A tyrosine sits at the centre of a helical patch on our target, an archaeal bAvd-like domain-containing protein, amid hydrophobic side chains edged by charged and polar ones. A 68-residue minibinder lays its second and third helices across this patch. All structures and binding effects here are computed, not measured.

Target: MLEDMKIFHKTYEMVKWLHTLLNKFPKSEKWTLGQKIENTGLNVMEGVIQSNNEFDKTKALQYTIVELDKLRIYFRLAKDFQFISTQQYEYASKLVNEIGRMLGGWYKKFAVGGGGEN

Starting binder: EIRELFSDDDEELLRLAEFIYAFFRATGAEEDADFFYFTLKRMKRKGKSKRVIRSFLRLIYEVYIEPQ

Predicted complex (target, then binder):
């Protein structure tokens, strides 16, 4: 599977998982923190798609990496407020870390021209 | 309805989106069909370009329907 398809696949599966996770949030939080998590996760996925469509991927990847970092923070808030379990938080952190490594590798590859000076 | 998300100018994209949705429905993947629809609707609502929508549809197709 091509690198861009692997990143997309992992990201799309993450946002599908988020959708099921957020159904379990207290109703009062679905419209606040829950909505931020879902929107930010979808922003990451859309950033991956946008990056795939750009010849110069720098801006789209930087945006996507920032959105992923925000998502990490929101998961920590959700754990601290006990909206998700420690096990759910650990799984979410694993997904974020995996996607982060893929994005970092993608950024490094395209920032240095795929065979670059590093 | 998938058709409601597209104008007449987007016939190619409409056909692909309808095929993907029908595939998930026909294979019993109702939750995948629903999530695909919501994701596509969000992208259209956000004004994502035709090129970005095409890329999304092709990625879904290649990952879930006919892996290469």
């Amino acid at each position: 599977m091509l690198e861009d398809m692997k990143i997309f696949h992992k990201t799309y599966e993450m946002v599908k998982w988020l959708h099921t996770l957020l159904n379990k949030f207290p109703k009062s939080e679905k419209w606040t923190l829950g909505q931020k998590i879902e929107n930010t996760g979808l922003n990451v996925m859309e950033g991956v798609i946008q990056s795939n469509n750009e010849f110069d991927k720098t801006k789209a990847l930087q945006y996507t990496i920032v959105e992923l970092d925000k998502l990490r923070i929101y998961f920590r808030l959700a754990k601290d407020f006990q909206f998700i379990s420690t096990q759910q938080y650990e799984y979410a952190s694993k997904l974020v870390n995996e996607i982060g490594r893929m994005l970092g590798g993608w950024y490094k590859k395209f920032a240095v021209g795929g065979g670059g000076e590093n | 309805e998938i058709r409601e998300l597209f104008s007449d100018d987007d016939e190619e994209l409409l056909r692909l989106a309808e095929f993907i949705y029908a595939f998930f429905r026909a294979t019993g993947a109702e939750e995948d069909a629903d999530f695909f629809y919501f994701t596509l609707k969000r992208m259209k609502r956000k004004g994502k370009s035709k090129r970005v929508i095409r890329s999304f549809l092709r990625l879904i197709y290649e990952v879930y329907i006919e892996p290469q």

That tyrosine is the target's Y12. Below, mutated residues belong to the binder and their contact partners to the target. Each mutant is compared with the parent sequence, the best design so far, which only an improvement replaces.

## Mutant 1

F56W enlarges a helix 3 ring that lies against the target's F8, Y12, M45 and I49. With it, the predicted association seems to deteriorate. Tryptophan keeps only F8 and I49, suggesting that the bigger ring fits this hydrophobic surface less well.

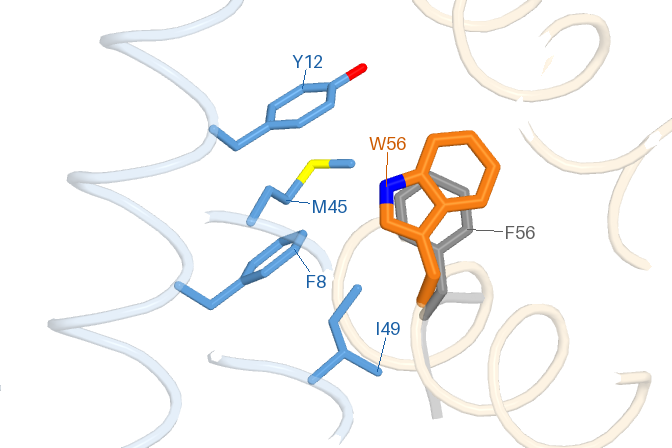
F56W beside the target's F8, Y12, M45 and I49, with the old side chain gray, the new one orange and target residues blue. Throughout, dashed lines are the polar contacts of just the one model drawn; the discussion ignores those that don't recur across predictions.

## Mutant 2

S55P, L59M and E62Q alter helix 3, where serine hydrogen-bonds to N53, leucine touches M5 and F8, and glutamate touches M5. Predicted affinity worsens. Methionine adds I49 and N52 and glutamine keeps M5, but proline loses the hydrogen bond and may strain the helix.

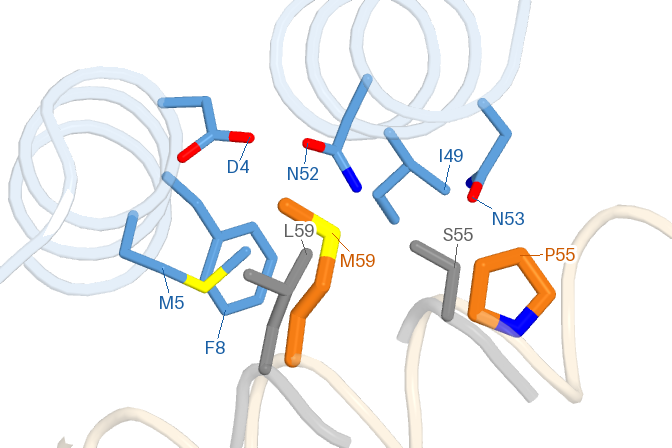
L59M and S55P near the target's M5, F8, I49, N52 and N53.

## Mutant 3

D32E, F36Y and S55M change residues that respectively pair with K16, graze Y12 and hydrogen-bond to N53. Afterwards, the binder is predicted to bind about as strongly as before. Methionine spreads over I49, N52 and N53, while glutamate keeps the salt bridge but approaches the like-charged E13, so gains and costs may cancel.

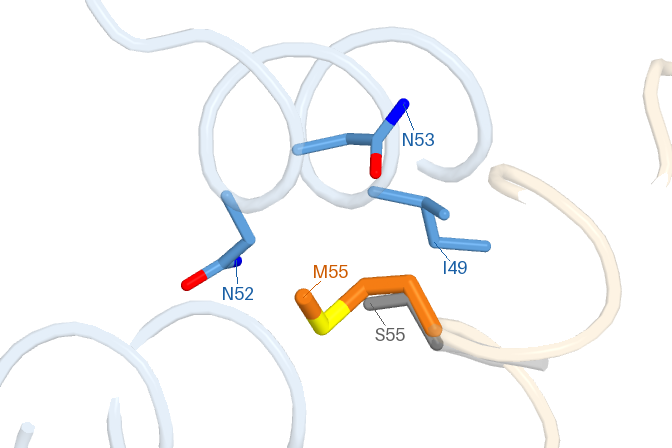
S55M beside the target's I49, N52 and N53.

## Mutant 4

R42H replaces a helix 2 arginine that touches L42, hydrogen-bonds to N43 and forms a salt bridge with E46. The binder bearing it outperforms the parent sequence in the prediction, and R42H is carried forward. Histidine retains only L42, so the contacts don't explain the gain.

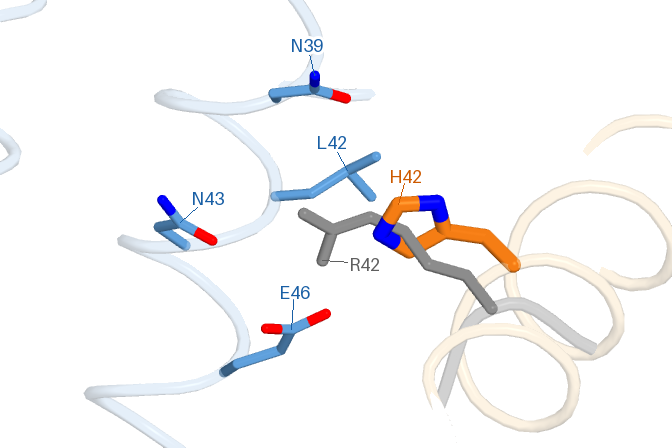
R42H among the target's N39, L42, N43 and E46.

## Mutant 5

Next come K48R, at a loop lysine paired with E46, and L59G and I60V, at residues covering F8 and, for isoleucine, Y12. The result is a far looser predicted binder. Arginine keeps the salt bridge and valine both aromatic partners, but glycine hardly reaches F8 and may destabilize the helix, making it the main suspect.

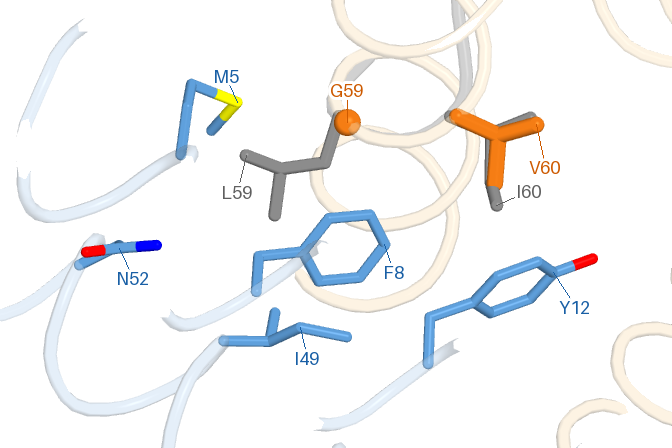
I60V and L59G near the target's M5, F8 and Y12.

## Mutant 6

Y64V removes a helix 3 ring that rests on H9 and Y12 and hydrogen-bonds to E13. With this mutation, the modelled association seems to deteriorate sharply. Valine touches only Y12, apparently too short to span the three partners.

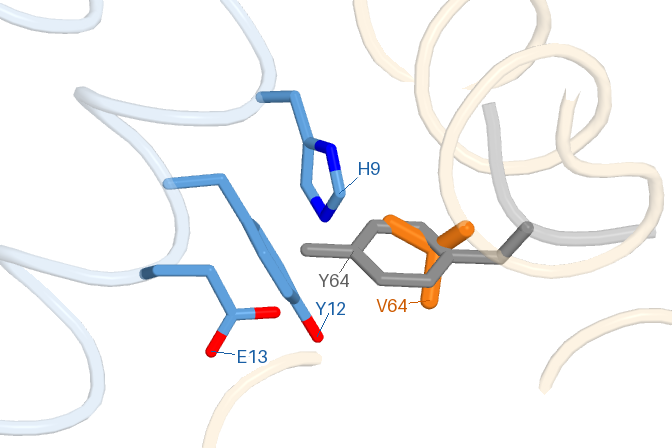
Y64V beside the target's H9, Y12 and E13.

## Mutant 7

R51L, L59V and Y64F change an arginine paired with E54, the leucine on F8 and the tyrosine bonded to E13. Computed affinity falls. Valine still meets F8, and phenylalanine H9 and Y12, but the salt bridge and hydrogen bond are gone. Either loss could contribute.

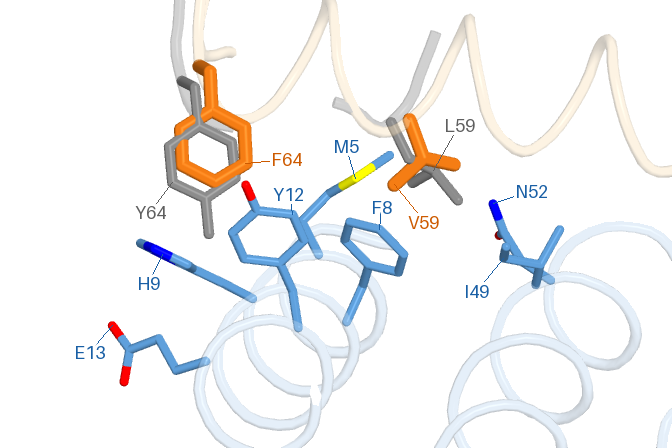
Y64F and L59V near the target's F8, H9, Y12 and E13.

## Mutant 8

V63I lengthens a helix 3 side chain touching M5 and H9. Following it, the binder is expected to hold the target about as strongly as before. Isoleucine trades M5 for F8, plausibly an even exchange of nonpolar contact.

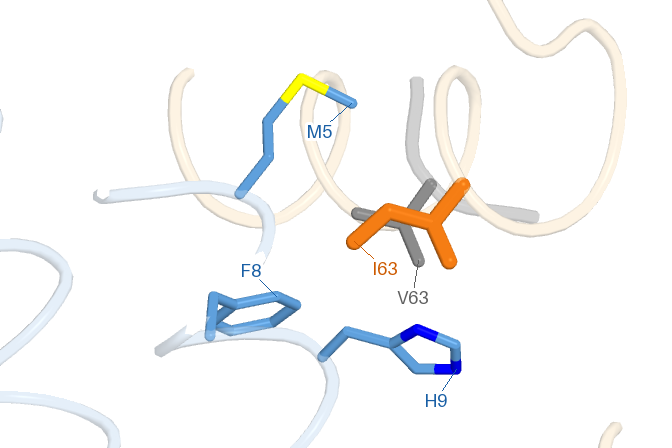
V63I beside the target's M5, F8 and H9.

## Mutant 9

F36L, I60F and Y64N all surround Y12: phenylalanine grazes it, isoleucine touches it and F8, and tyrosine engages it, H9 and E13. This binder is predicted to fall far short of the parent sequence. Leucine makes no lasting contact, the new phenylalanine loses F8, and asparagine hydrogen-bonds to Y12 but gives up H9 and E13. The narrower coverage probably hurts.

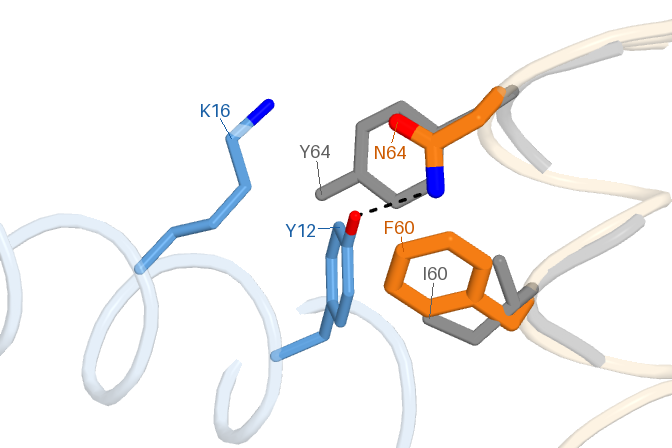
Y64N and I60F near the target's Y12 and K16, with the old binder laid onto the new pose.

## Mutant 10

Here T39V swaps a hydroxyl for a methyl on helix 2, against Y12 and M45. The modelled binder is about as tight as the parent sequence. Valine keeps only M45, but its similar shape may be enough.

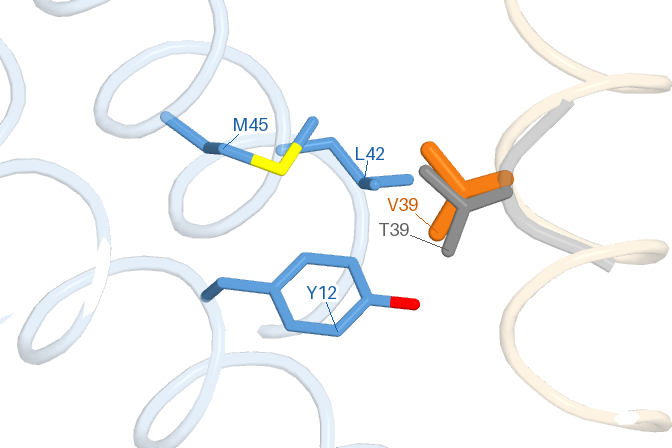
T39V beside the target's Y12, L42 and M45.

## Mutant 11

V52S, L59P and Q68M replace a valine skimming I49, Q50 and N53, the leucine on F8, and a terminal glutamine brushing M1. With these, the predicted association seems to weaken greatly. Serine and methionine contribute little contact. Proline touches M5 and F8, but likely disrupts the backbone hydrogen bonding of helix 3.

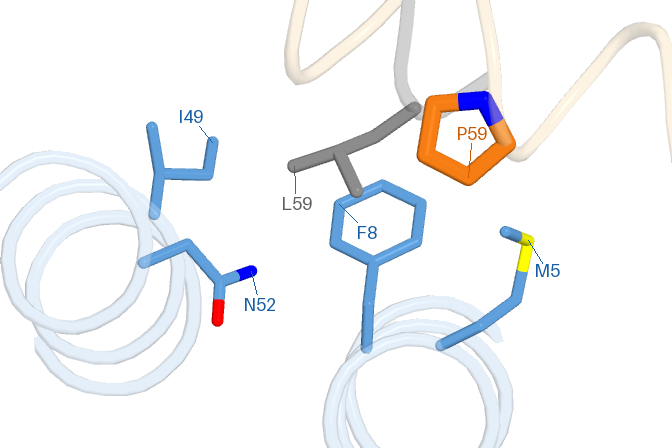
L59P near the target's M5, F8, I49 and N52.

## Mutant 12

M43L, K44L and V52F alter underused positions: methionine skims M45, E46 and I49, lysine has no lasting partner, and valine hardly reaches I49, Q50 and N53. Predicted affinity improves, and all three join R42H in the parent sequence. The binder's L43 settles against M45 and E46, and its F52 covers E46, I49 and Q50, while its L44 stays off the target. Fuller packing is the likely reason, though no mutation is tested alone.

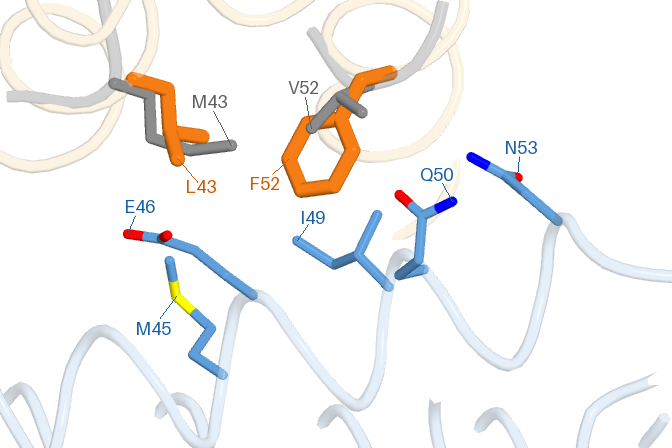
V52F and M43L beside the target's M45, E46, I49 and Q50.

## Mutant 13

R51M, F52L and F56G replace an arginine now bonded to the N53 backbone, the newly added ring, and the ring on F8, Y12 and I49. Following these, modelled binding is weaker. Methionine loses the hydrogen bond, leucine loses E46, and glycine probably leaves a cavity in the hydrophobic centre.

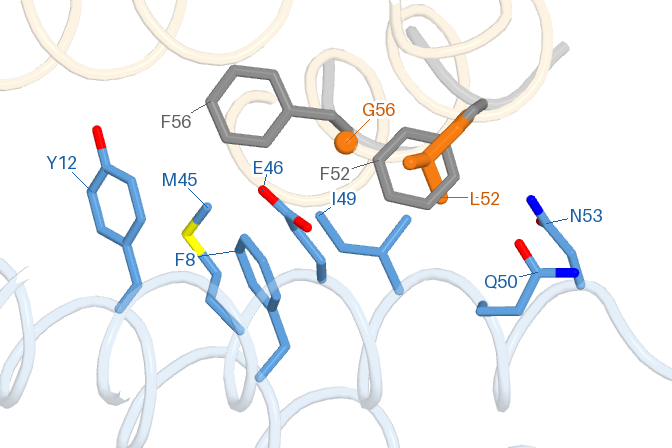
F52L and F56G near the target's F8, Y12, E46, I49 and Q50.

## Mutant 14

K48Q neutralizes the loop lysine paired with E46. The binder bearing it performs like the parent sequence in the prediction. Glutamine hydrogen-bonds to E46, so a neutral polar partner may suffice.

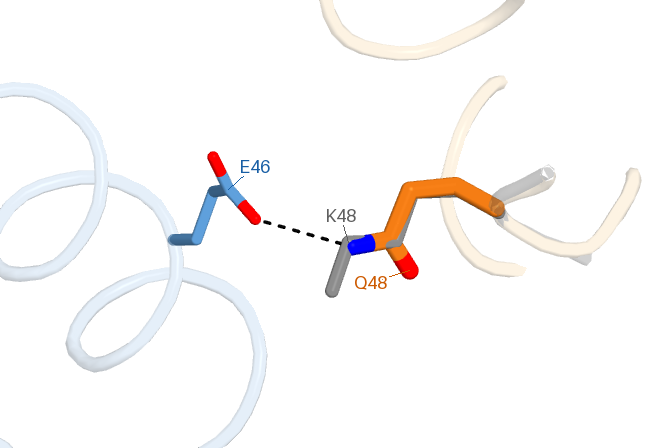
K48Q beside the target's E46.

## Mutant 15

T39V returns in the current parent sequence, where threonine touches just Y12. The result is predicted to be about equally tight. Valine adds M45 while the binder's L43 loses it, perhaps merely redistributing the packing.

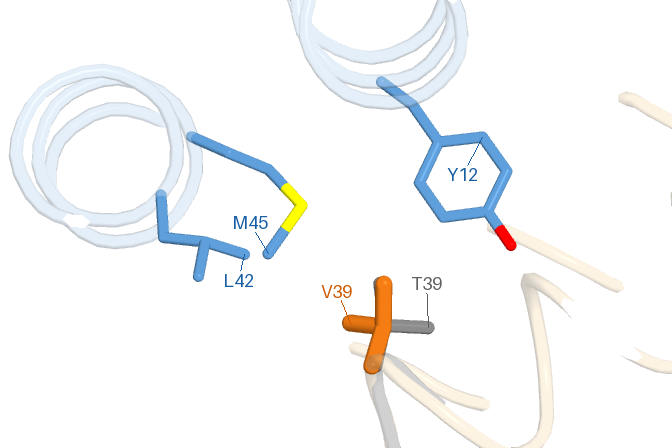
T39V near the target's Y12, L42 and M45.

## Mutant 16

R51S, F52M and L59G change the arginine at N53, the ring over E46, I49 and Q50, and the leucine on F8. With them, the computed association seems to deteriorate badly. Methionine preserves the ring's partners, whereas serine and glycine scarcely reach the target. Suspicion again falls on glycine, without proof.

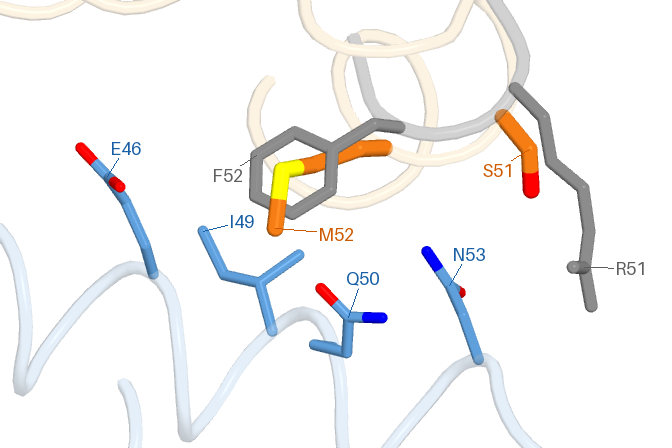
F52M and R51S beside the target's E46, I49, Q50 and N53.

## Mutant 17

F36Y adds a hydroxyl to a helix 2 ring that grazes Y12. Predicted affinity is maintained. Tyrosine is just as peripheral, which probably explains the indifference.

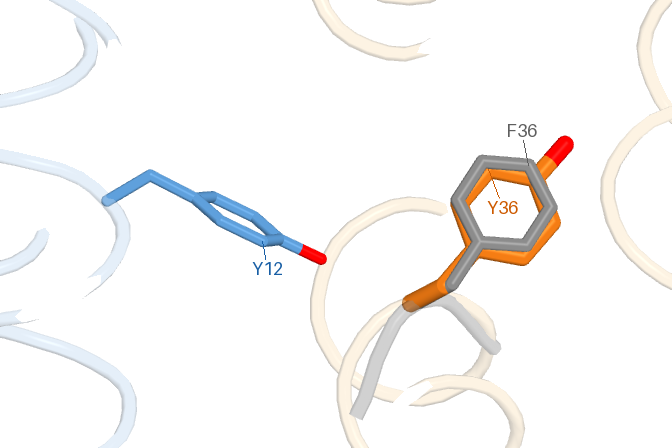
F36Y near the target's Y12.

## What this target wants

The best design carries R42H, M43L, K44L and V52F. It is predicted to bind far better than the starting binder, with a confidently modelled interface.

Final binder: EIRELFSDDDEELLRLAEFIYAFFRATGAEEDADFFYFTLKHLLRKGKSKRFIRSFLRLIYEVYIEPQ

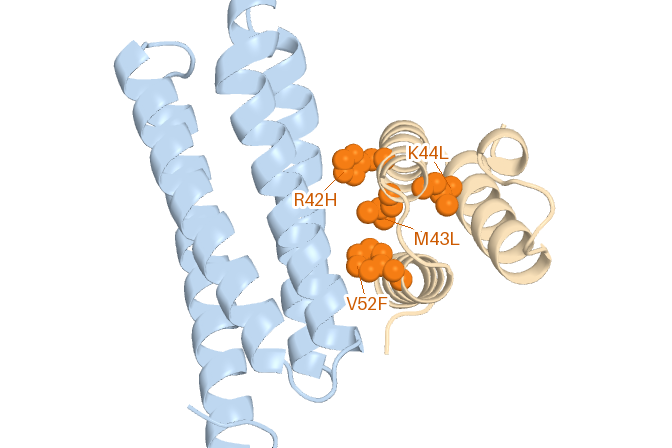
The final complex, with the target pale blue, the binder pale orange and side chains that differ from the start as orange spheres.

The predictions favor hydrophobic cover over the target's F8, Y12 and I49, supplied by the binder's F56, L59 and I60. They also favor tyrosine at binder position 64, whose ring meets H9 and Y12 while its hydroxyl reaches E13. The binder's F35 lies across Y12, V15, K16 and H19, but is never varied.

Toward the target's L42, E46 and Q50, they prefer histidine to arginine at binder position 42, and favor leucine at 43 with phenylalanine at 52, introduced alongside leucine at 44. Binder positions 36, 39, 48 and 63 tolerate the modest swaps tried.

They argue against tryptophan at 56 and small side chains at 64. On the less direct evidence of combined mutations, they also disfavor glycine or proline in helix 3, especially at 59, and giving up arginine at 51.